# Design review: a minibinder against a flavodoxin domain-containing protein

The target is a flavodoxin domain-containing protein from unclassified Eubacteriales.

Target sequence: MKTAIIYASKHGSVKRCVDLLKERMLGQVDSINIHEHPNPDIREYDYLIIGGSIYHNKIQKEIATFCITNSEILITKTLGLFISSALMDINEFKNNFPTKLINICKAKENLGYELYIHDFSILEKIMLNFVPEEYLNNYGIKINKVEKLIYDMGINNI

Starting binder: MKIIRISEEDLDALVSLVFKAKGEEAERELAELAAAGGRDEDDDDIFEFDADAFESLLERIRARQ

Computed backbone of the complex, before any changes:
């Protein structure tokens, strides 16, 4: 069984989410950054996990375009979807992924988001000033959500 | 002088949090500060800007209602 994780990130929280997913999955797992490989051949994979960050209330354009362009083959796979976001939005999947993919996916999770800023004191000030209490549950990458995604996909885990 | 280093992806996320928490004016001010800064000479996905200017901006935004 071959798994691909499709994402678009070089230094961001999504890349960190992908690394956490890969670390916890057994079997053959390829992580494909579509910034670097915009047209990957996904025919050989049995499992697909696709995810991105939310910018200006929309998932990354590269991920949205990939989902639309490949929707006919994606509906034939065991599919998981994720977003990386510190913000809570009840419609976060419906607004960001094609309805046909949401309807057939085995897993969909918001894995959370965390900023990487070298200076801890500045990061602490950001947290205190800009992460409202009502959004704290989604700040930080959520290991239990990473594990739940893998479990819901039916992928063997470590 | 202390420099903030942040990826473009993390900066976009921070801008979104500032918008949600403090509105469009605060979002614009942060984006303008970032635009006035520079990029890392070896990795153009990394923004660099003055830590003191950034902290001053955060304090001004926090004080706003």
């Amino acid at each position: 069984m071959k798994t691909a994780i499709i994402y678009a990130s070089k230094h961001g929280s999504v890349k960190r989410c992908v690394d956490l997913l890969k670390e916890r999955m057994l079997g053959q797992v390829d992580s494909i950054n579509i910034h670097e490989h915009p047209n990957p051949d996904i025919r050989e994979y049995d499992y697909l996990i696709i995810g991105g960050s939310i910018y200006h209330n929309k998932i990354q354009k590269e991920i949205a375009t990939f989902c639309i362009t490949n929707s006919e083959i994606l509906i034939t796979k065991t599919l998981g979807l994720f977003i990386s976001s510190a913000l809570m939005d009840i419609n976060e999947f419906k607004n960001n992924f094609p309805t046909k993919l949401i309807n057939i996916c085995k897993a969909k999770e918001n894995l959370g988001y965390e900023l990487y800023i070298h200076d801890f004191s500045i990061l602490e000030k950001i947290m205190l000033n800009f992460v409202p209490e009502e959004y704290l549950n989604n700040y930080g990458i959520k290991i239990n959500k990473v594990e739940k995604l893998i479990y819901d996909m039916g992928i063997n885990n470590i | 002088m202390k420099i903030i280093r942040i990826s473009e992806e993390d900066l976009d996320a921070l801008v979104s949090l500032v918008f949600k928490a403090k509105g469009e004016e605060a979002e614009r001010e942060l984006a303008e500060l970032a635009a006035a800064g520079g990029r890392d000479e070896d990795d153009d996905d990394i923004f660099e800007f003055d830590a003191d200017a950034f902290e001053s901006l955060l304090e001004r935004i926090r004080a706003r209602q």

Every structure and binding outcome described here is computed, and none is measured.

## Isoleucine 4 to methionine, glutamate 9 to lysine, aspartate 10 to isoleucine

Carrying these swaps, the modelled complex appears less stable than that of the starting design, which remains the incumbent. Originally, binder Ile4 rests against target Ile122, while Glu9 and Asp10 hydrogen-bond to the target's Ser9, Tyr113 and nearby backbone. The candidate has no reliable placement. Removing both carboxylates plausibly costs polar anchors, though no swap is tested alone.

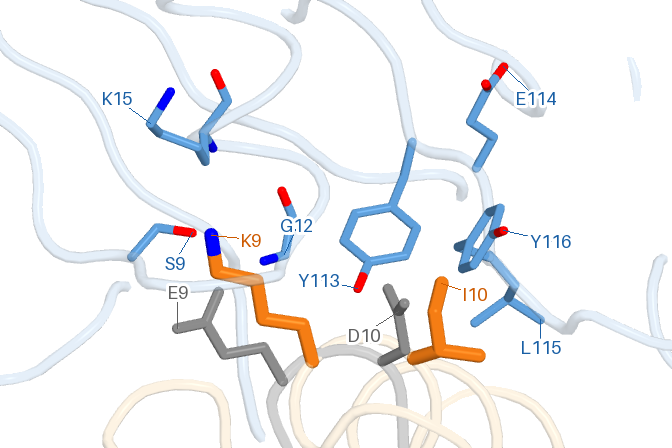
Glutamate 9 to lysine and aspartate 10 to isoleucine, overlaid on the earlier pose, with old side chains gray, new ones orange and target residues including Ser9, Tyr113 and Tyr116 blue. The close-ups each come from a single predicted structure, whose polar contacts are dashed; the text counts only contacts that most of the models share.

## Serine 7 to phenylalanine, glycine 37 to alanine, phenylalanine 54 to tryptophan

Should the binder carry these swaps, its affinity is predicted to rise, and all three are kept. Binder Ser7 touches only target His11, whereas Phe7 also reaches target Tyr116, which may bury more surface. Binder Trp54 keeps target Ile122 but loses Ile126 in this model, and position 37 has no steady contact either way. The credit cannot be divided.

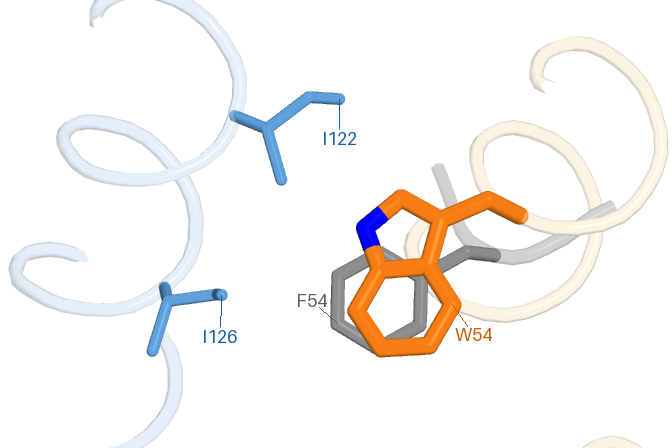
Phenylalanine 54 to tryptophan, beside target Ile122 and Ile126.

## Isoleucine 4 to tryptophan, lysine 22 to glutamine

With this pair in place, predicted binding is weaker than the incumbent's. Binder Ile4 and Lys22 lie against target Ile122 and Phe130 respectively, but their replacements cannot be located with confidence. Tryptophan may be too bulky for this position on the first strand, although the glutamine could also contribute.

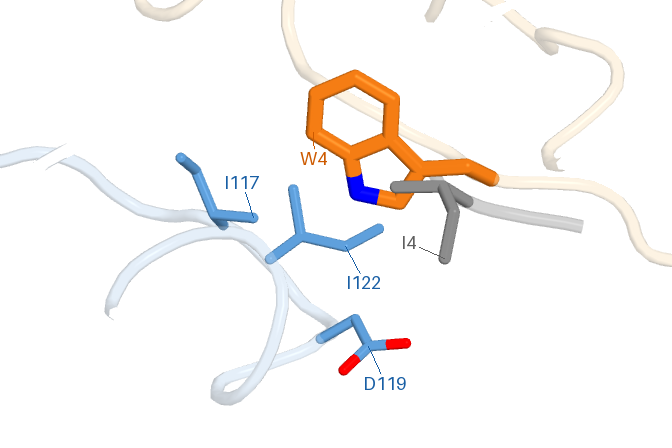
Isoleucine 4 to tryptophan, near target Ile117, Asp119 and Ile122.

## Lysine 2 to arginine, aspartate 12 to asparagine, glutamate 59 to aspartate

Predicted affinity improves over the incumbent, and this candidate takes over. Binder Arg2 preserves the salt bridge to target Asp119, Asn12 still meets target Tyr55, and position 59 has no steady partner before or after. Arginine's broad charged group may pair better with aspartate, but these largely unchanged contacts do not explain the gain.

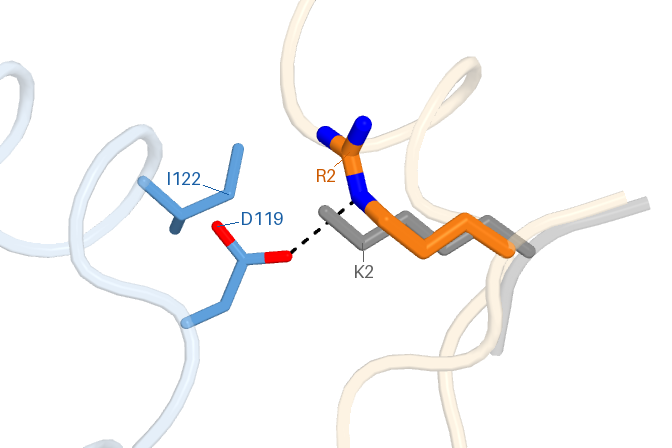
Lysine 2 to arginine, with target Asp119 and Ile122.

## Isoleucine 3 to leucine, serine 16 to aspartate

Carrying both swaps, the modelled complex appears far less stable than the incumbent's. Binder Ile3 has no lasting target contact, while Ser16, on the first helix, hydrogen-bonds to the backbone and side chain of target His56. Without a dependable pose, a disturbed binder strand cannot be distinguished from a poor fit of aspartate among its present neighbours.

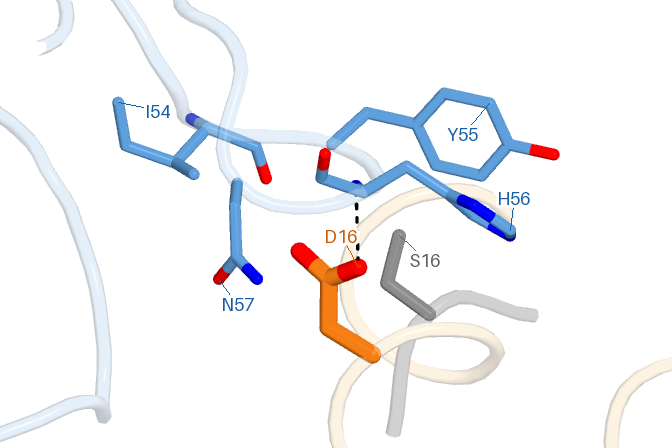
Serine 16 to aspartate, near target Tyr55 and His56.

## Glutamate 9 to arginine, glutamate 27 to alanine, glutamate 55 to methionine

Should the binder take these swaps, its affinity is expected to fall sharply. In the incumbent, Glu9 hydrogen-bonds to the target loop from Ser9 to Gly12, Glu27 bonds to target His56, and Glu55 forms a salt bridge with target Lys125. The candidate's placement is uncertain. Backbone amides in such a loop typically welcome an anion, making arginine a likely mismatch, but three acids disappear together.

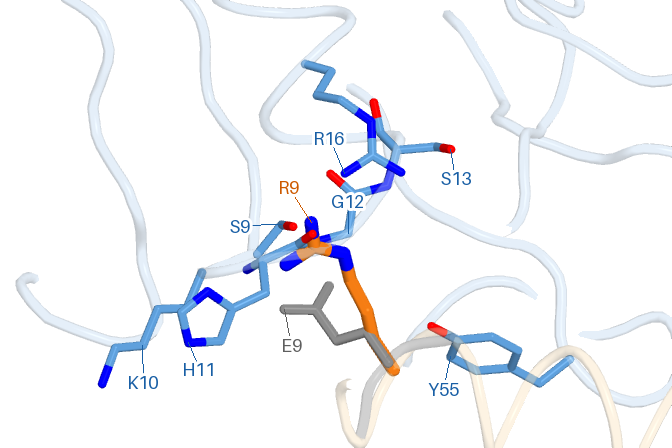
Glutamate 9 to arginine, overlaid on the earlier pose beside target Ser9 through Ser13.

## Leucine 14 to isoleucine, tryptophan 54 to phenylalanine

With these swaps in place, computed binding is stronger, giving a new incumbent. Binder Ile14 retains target Ile126 but drops Leu115 here, and the restored Phe54 retains target Ile122 but drops Ile126. Binder Glu9 also shifts its backbone bonds from target Lys10 and His11 to Ser13 and Val14. The swapped residues gain no partners, so a better fit is only an inference.

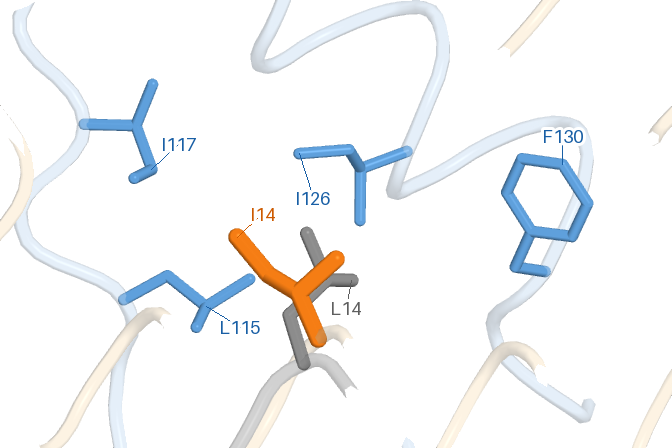
Leucine 14 to isoleucine, among target Leu115, Ile117, Ile126 and Phe130.

## Glutamate 9 to tryptophan, glutamate 55 to aspartate

Predicted affinity is greatly diminished versus the incumbent. Binder Trp9 abandons glutamate's hydrogen bonds around target Ser9 and leans on target Tyr55. The pose shifts, separating binder Ile6 from target Ile117. Binder Asp55 keeps only its salt bridge to target Lys125. Losing the anchor at position 9 seems the likelier cause.

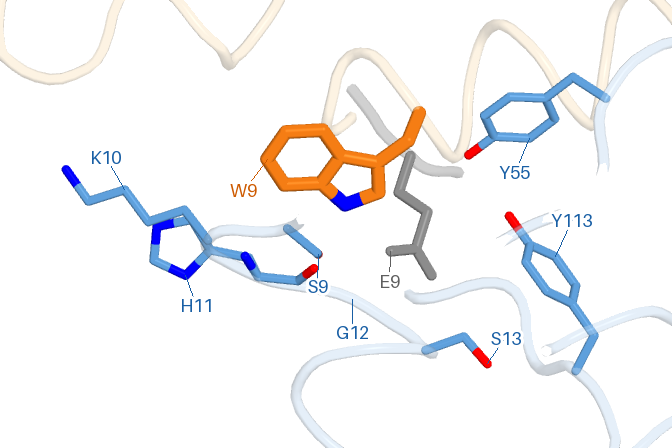
Glutamate 9 to tryptophan, with target Ser9 through Ser13, Tyr55 and Tyr113.

## Valine 15 to arginine

Carrying arginine here, the modelled complex appears more stable than the incumbent's, and the swap is adopted. Binder Val15 simply touches target Tyr55, whereas Arg15 both lies against it and hydrogen-bonds to it. Binder Glu27 gains a bond to the same tyrosine. This isolated swap suggests that a long side chain with a polar tip suits a partner offering both a ring and a hydroxyl.

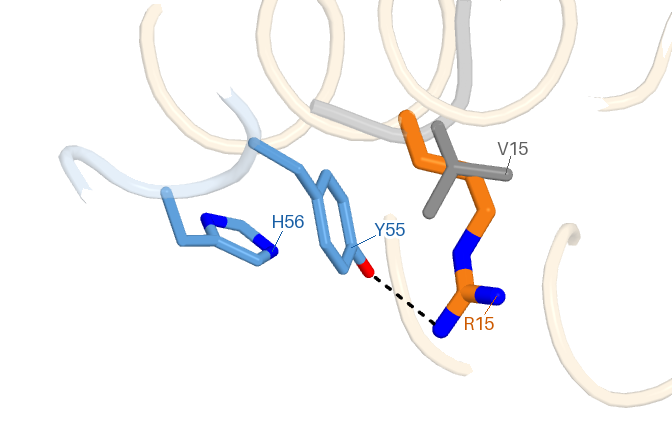
Valine 15 to arginine, beside target Tyr55 and His56.

## Arginine 15 to leucine, valine 18 to isoleucine, lysine 22 to tyrosine

Should the binder carry this set, its predicted affinity falls. Leu15 still touches target Tyr55 but cannot supply arginine's hydrogen bond. Binder Ile18 and Tyr22 both meet target Phe130, while binder Ala21 loses it. The missing bond is a reasonable suspect, as is crowding around the phenylalanine.

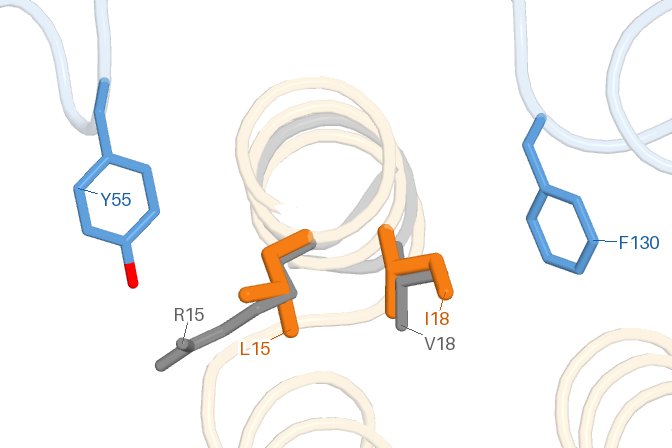
Arginine 15 to leucine and valine 18 to isoleucine, with target Tyr55 and Phe130.

## Alanine 13 to valine, serine 16 to aspartate, lysine 20 to histidine

With these first-helix swaps in place, predicted binding is stronger, and the candidate becomes the incumbent. Binder Val13 adds target Leu115 to alanine's contact with Tyr113. Asp16 keeps the bond to the backbone of target His56 and settles against that residue and Tyr55. His20 trades a hydrogen bond to target Tyr135 for contact with Leu87. Fuller packing may explain the gain. Aspartate 16 also appears in an earlier losing candidate, so its company evidently matters.

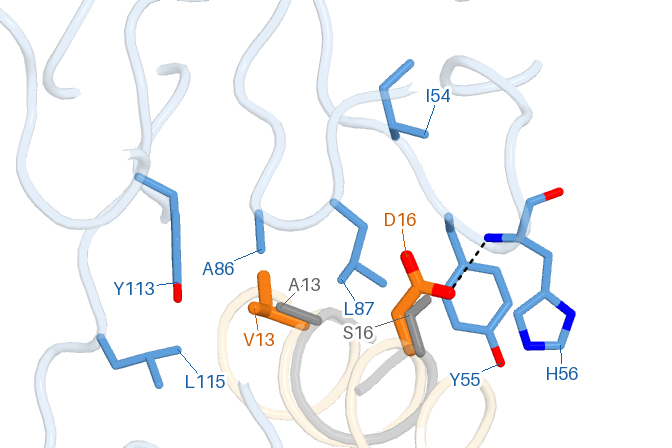
Serine 16 to aspartate and alanine 13 to valine, near target Tyr55, His56, Tyr113 and Leu115.

## Alanine 21 to glycine, alanine 51 to glycine, isoleucine 61 to aspartate

Carrying these swaps, the computed complex appears much less stable than the incumbent's. Binder Ala21 and Ile61 cover target Phe130, and Ala51 grazes target Ile122. No trustworthy pose emerges for the candidate. A charge beside the nonpolar ring is probably costly, and the glycines may loosen their helices.

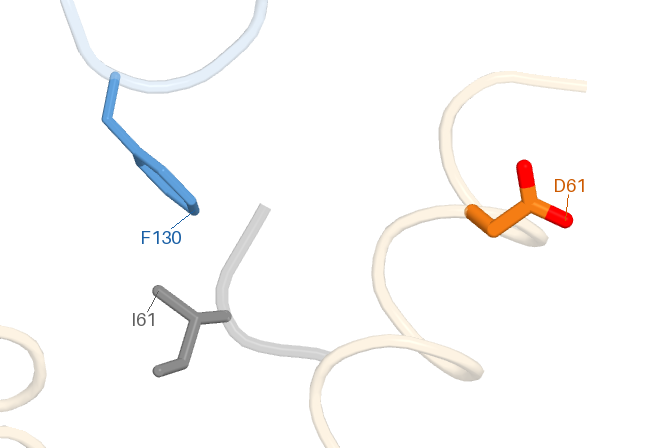
Isoleucine 61 to aspartate, overlaid on the earlier pose beside target Phe130.

## Alanine 51 to serine, isoleucine 61 to threonine

Should the binder take this pair, its affinity is expected to fall. Ser51 only brushes target Asp119 and Ile122, and Thr61 still reaches target Phe130. Threonine offers the ring less nonpolar surface than isoleucine does. Both polar replacements at position 61 thus point to a hydrophobic preference, though neither is isolated.

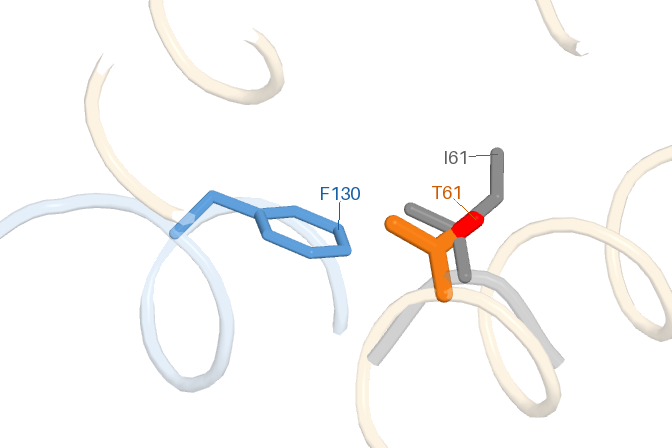
Isoleucine 61 to threonine, beside target Phe130.

## Phenylalanine 7 to lysine, glutamate 27 to phenylalanine, arginine 62 to glutamate

With these swaps in place, modelled binding is far weaker than the incumbent's. Binder Lys7 keeps target His11 but loses Tyr116. Phe27, on the second helix, touches target His56 without glutamate's hydrogen bonds to it and Tyr55. Glu62 stays against target Asn129 and Phe130 but no longer bonds to the asparagine. The lost aromatic packing and polar bonds may add up.

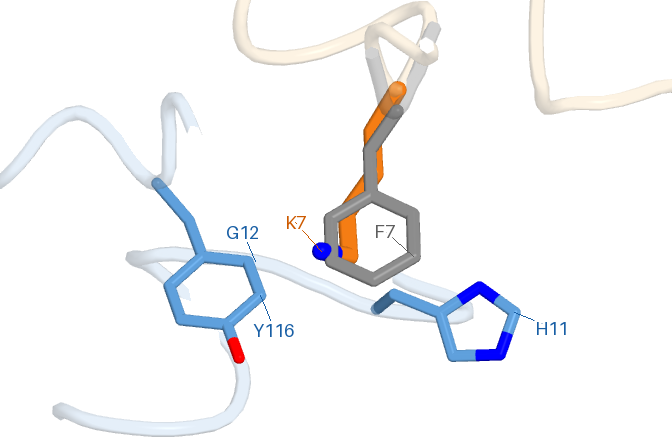
Phenylalanine 7 to lysine, near target His11, Gly12 and Tyr116.

## Glutamate 55 to aspartate, arginine 62 to alanine

Predicted affinity improves over the incumbent, and both third-helix swaps carry forward. Binder Asp55 gives up a hydrogen bond to target Ser121 but keeps the Ile122 contact and Lys125 salt bridge. Ala62 still touches target Asn129 and Phe130, without arginine's hydrogen bond. Binder Leu17 and Lys22 gain contact with target Phe130, while binder Leu58 trades it for target Lys125. Shorter side chains may let the helices seat better.

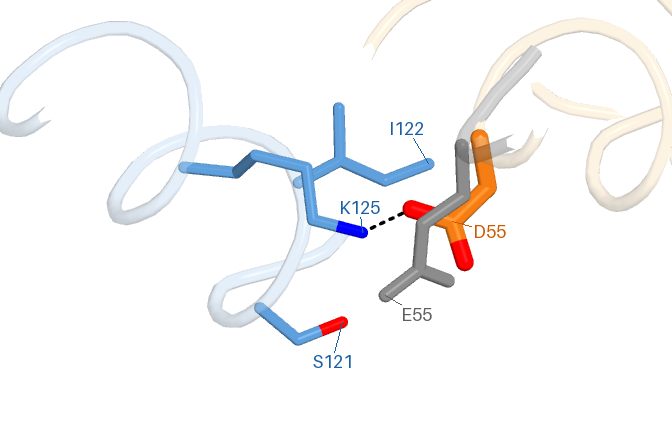
Glutamate 55 to aspartate, with target Ser121, Ile122 and Lys125.

## Valine 13 to alanine, phenylalanine 19 to isoleucine, aspartate 59 to glutamate

Carrying this set, the modelled complex appears less stable than the incumbent's. Binder Ala13 loses target Leu115, and Ile19 only skims target His56, where phenylalanine makes fuller contact. Binder Glu27 also loses its bonds to target Tyr55 and His56. Either acid at position 59 pairs with target Lys125, so thinner packing along the first helix is the likelier explanation.

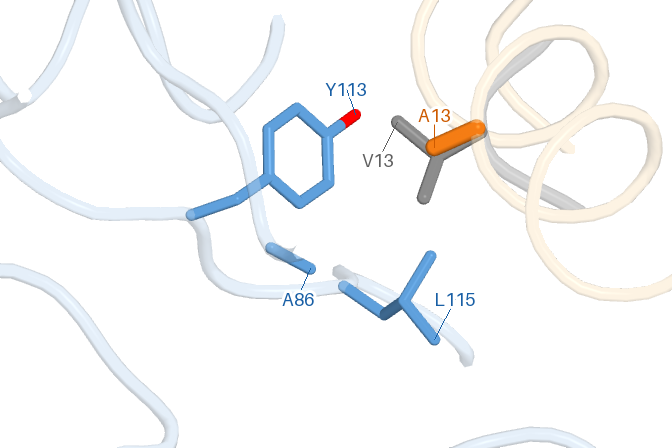
Valine 13 to alanine, among target Ala86, Tyr113 and Leu115.

## Valine 18 to tyrosine

Should the binder carry tyrosine here, its predicted affinity falls steeply. Val18 sits against target Phe130, whereas Tyr18 reaches target Ile126 and Asn129 instead, hydrogen-bonding to the latter. Binder Ala62 loses the phenylalanine too. The large ring probably disrupts a close fit, and the new bond does not compensate.

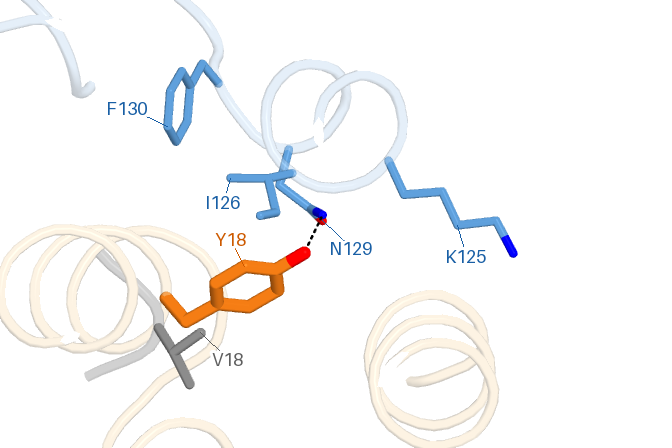
Valine 18 to tyrosine, near target Ile126, Asn129 and Phe130.

## Glutamate 9 to glutamine, glutamate 27 to proline

With both swaps in place, computed binding is weaker than the incumbent's. Binder Gln9 still hydrogen-bonds to target Ser9 but lacks the charge, and Pro27 gives up the bonds to target Tyr55 and His56. Either change could matter, and proline may also distort the second helix.

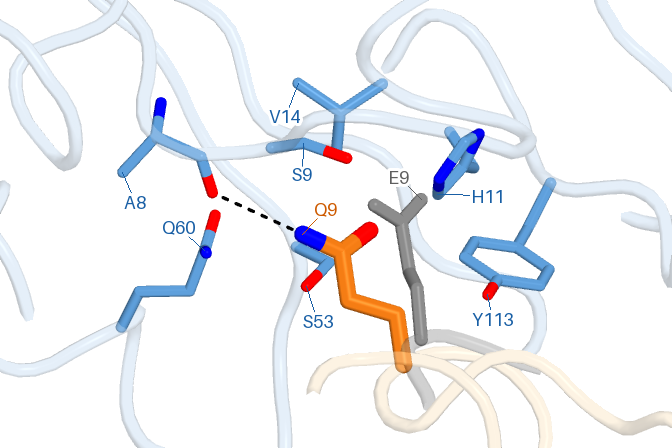
Glutamate 9 to glutamine, with target Ser9, Ser53 and Tyr113.

## The resulting design

The best design overall is predicted to bind far better than the start: MRIIRIFEEDLNVIRDLVFHAKGEEAERELAELAAAAGRDEDDDDIFEFDADAFDSLLDRIAARQ

It differs from the starting binder by Arg2, Phe7, Asn12, Val13, Ile14, Arg15, Asp16, His20, Ala37, Asp55, Asp59 and Ala62.

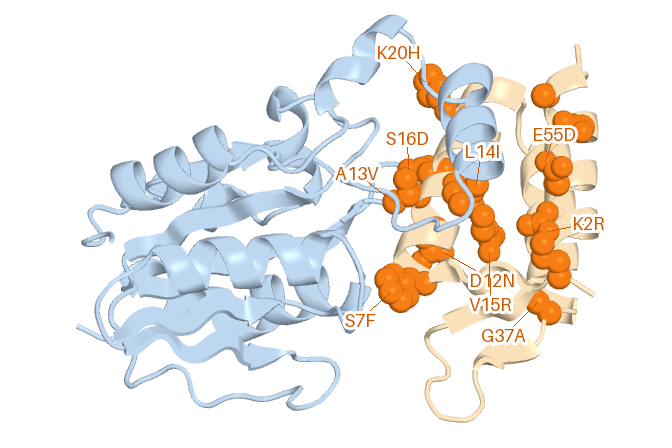
The whole final complex, with the target pale blue, the binder pale orange and side chains that differ from the start as orange spheres.

## What this target wants from a binder

The predictions favor glutamate at binder position 9, facing the target's Ser9 loop. Around target Tyr55 and His56, they favor hydrogen bonds from binder Arg15, Asp16 and Glu27, with Phe19 alongside. Arg15 is the only gain shown by a single swap. The preferred design also matches charges, placing Arg2 by target Asp119, Asp43 by target Lys10, and Asp55 and Asp59 by target Lys125.

For packing, the predictions favor an aromatic ring at binder position 7 against target His11 and Tyr116, and branched nonpolar residues at 4, 13 and 14 against target Ile122, Leu115 and Ile126. Target Phe130 appears best served by compact nonpolar neighbours such as binder Val18, Ala21, Ile61 and Ala62.

The clearest swap to avoid is tyrosine at position 18. On the less direct evidence of combined swaps, the predictions also disfavor replacing Glu9 or Glu27, putting tryptophan at position 4, and making position 61 polar.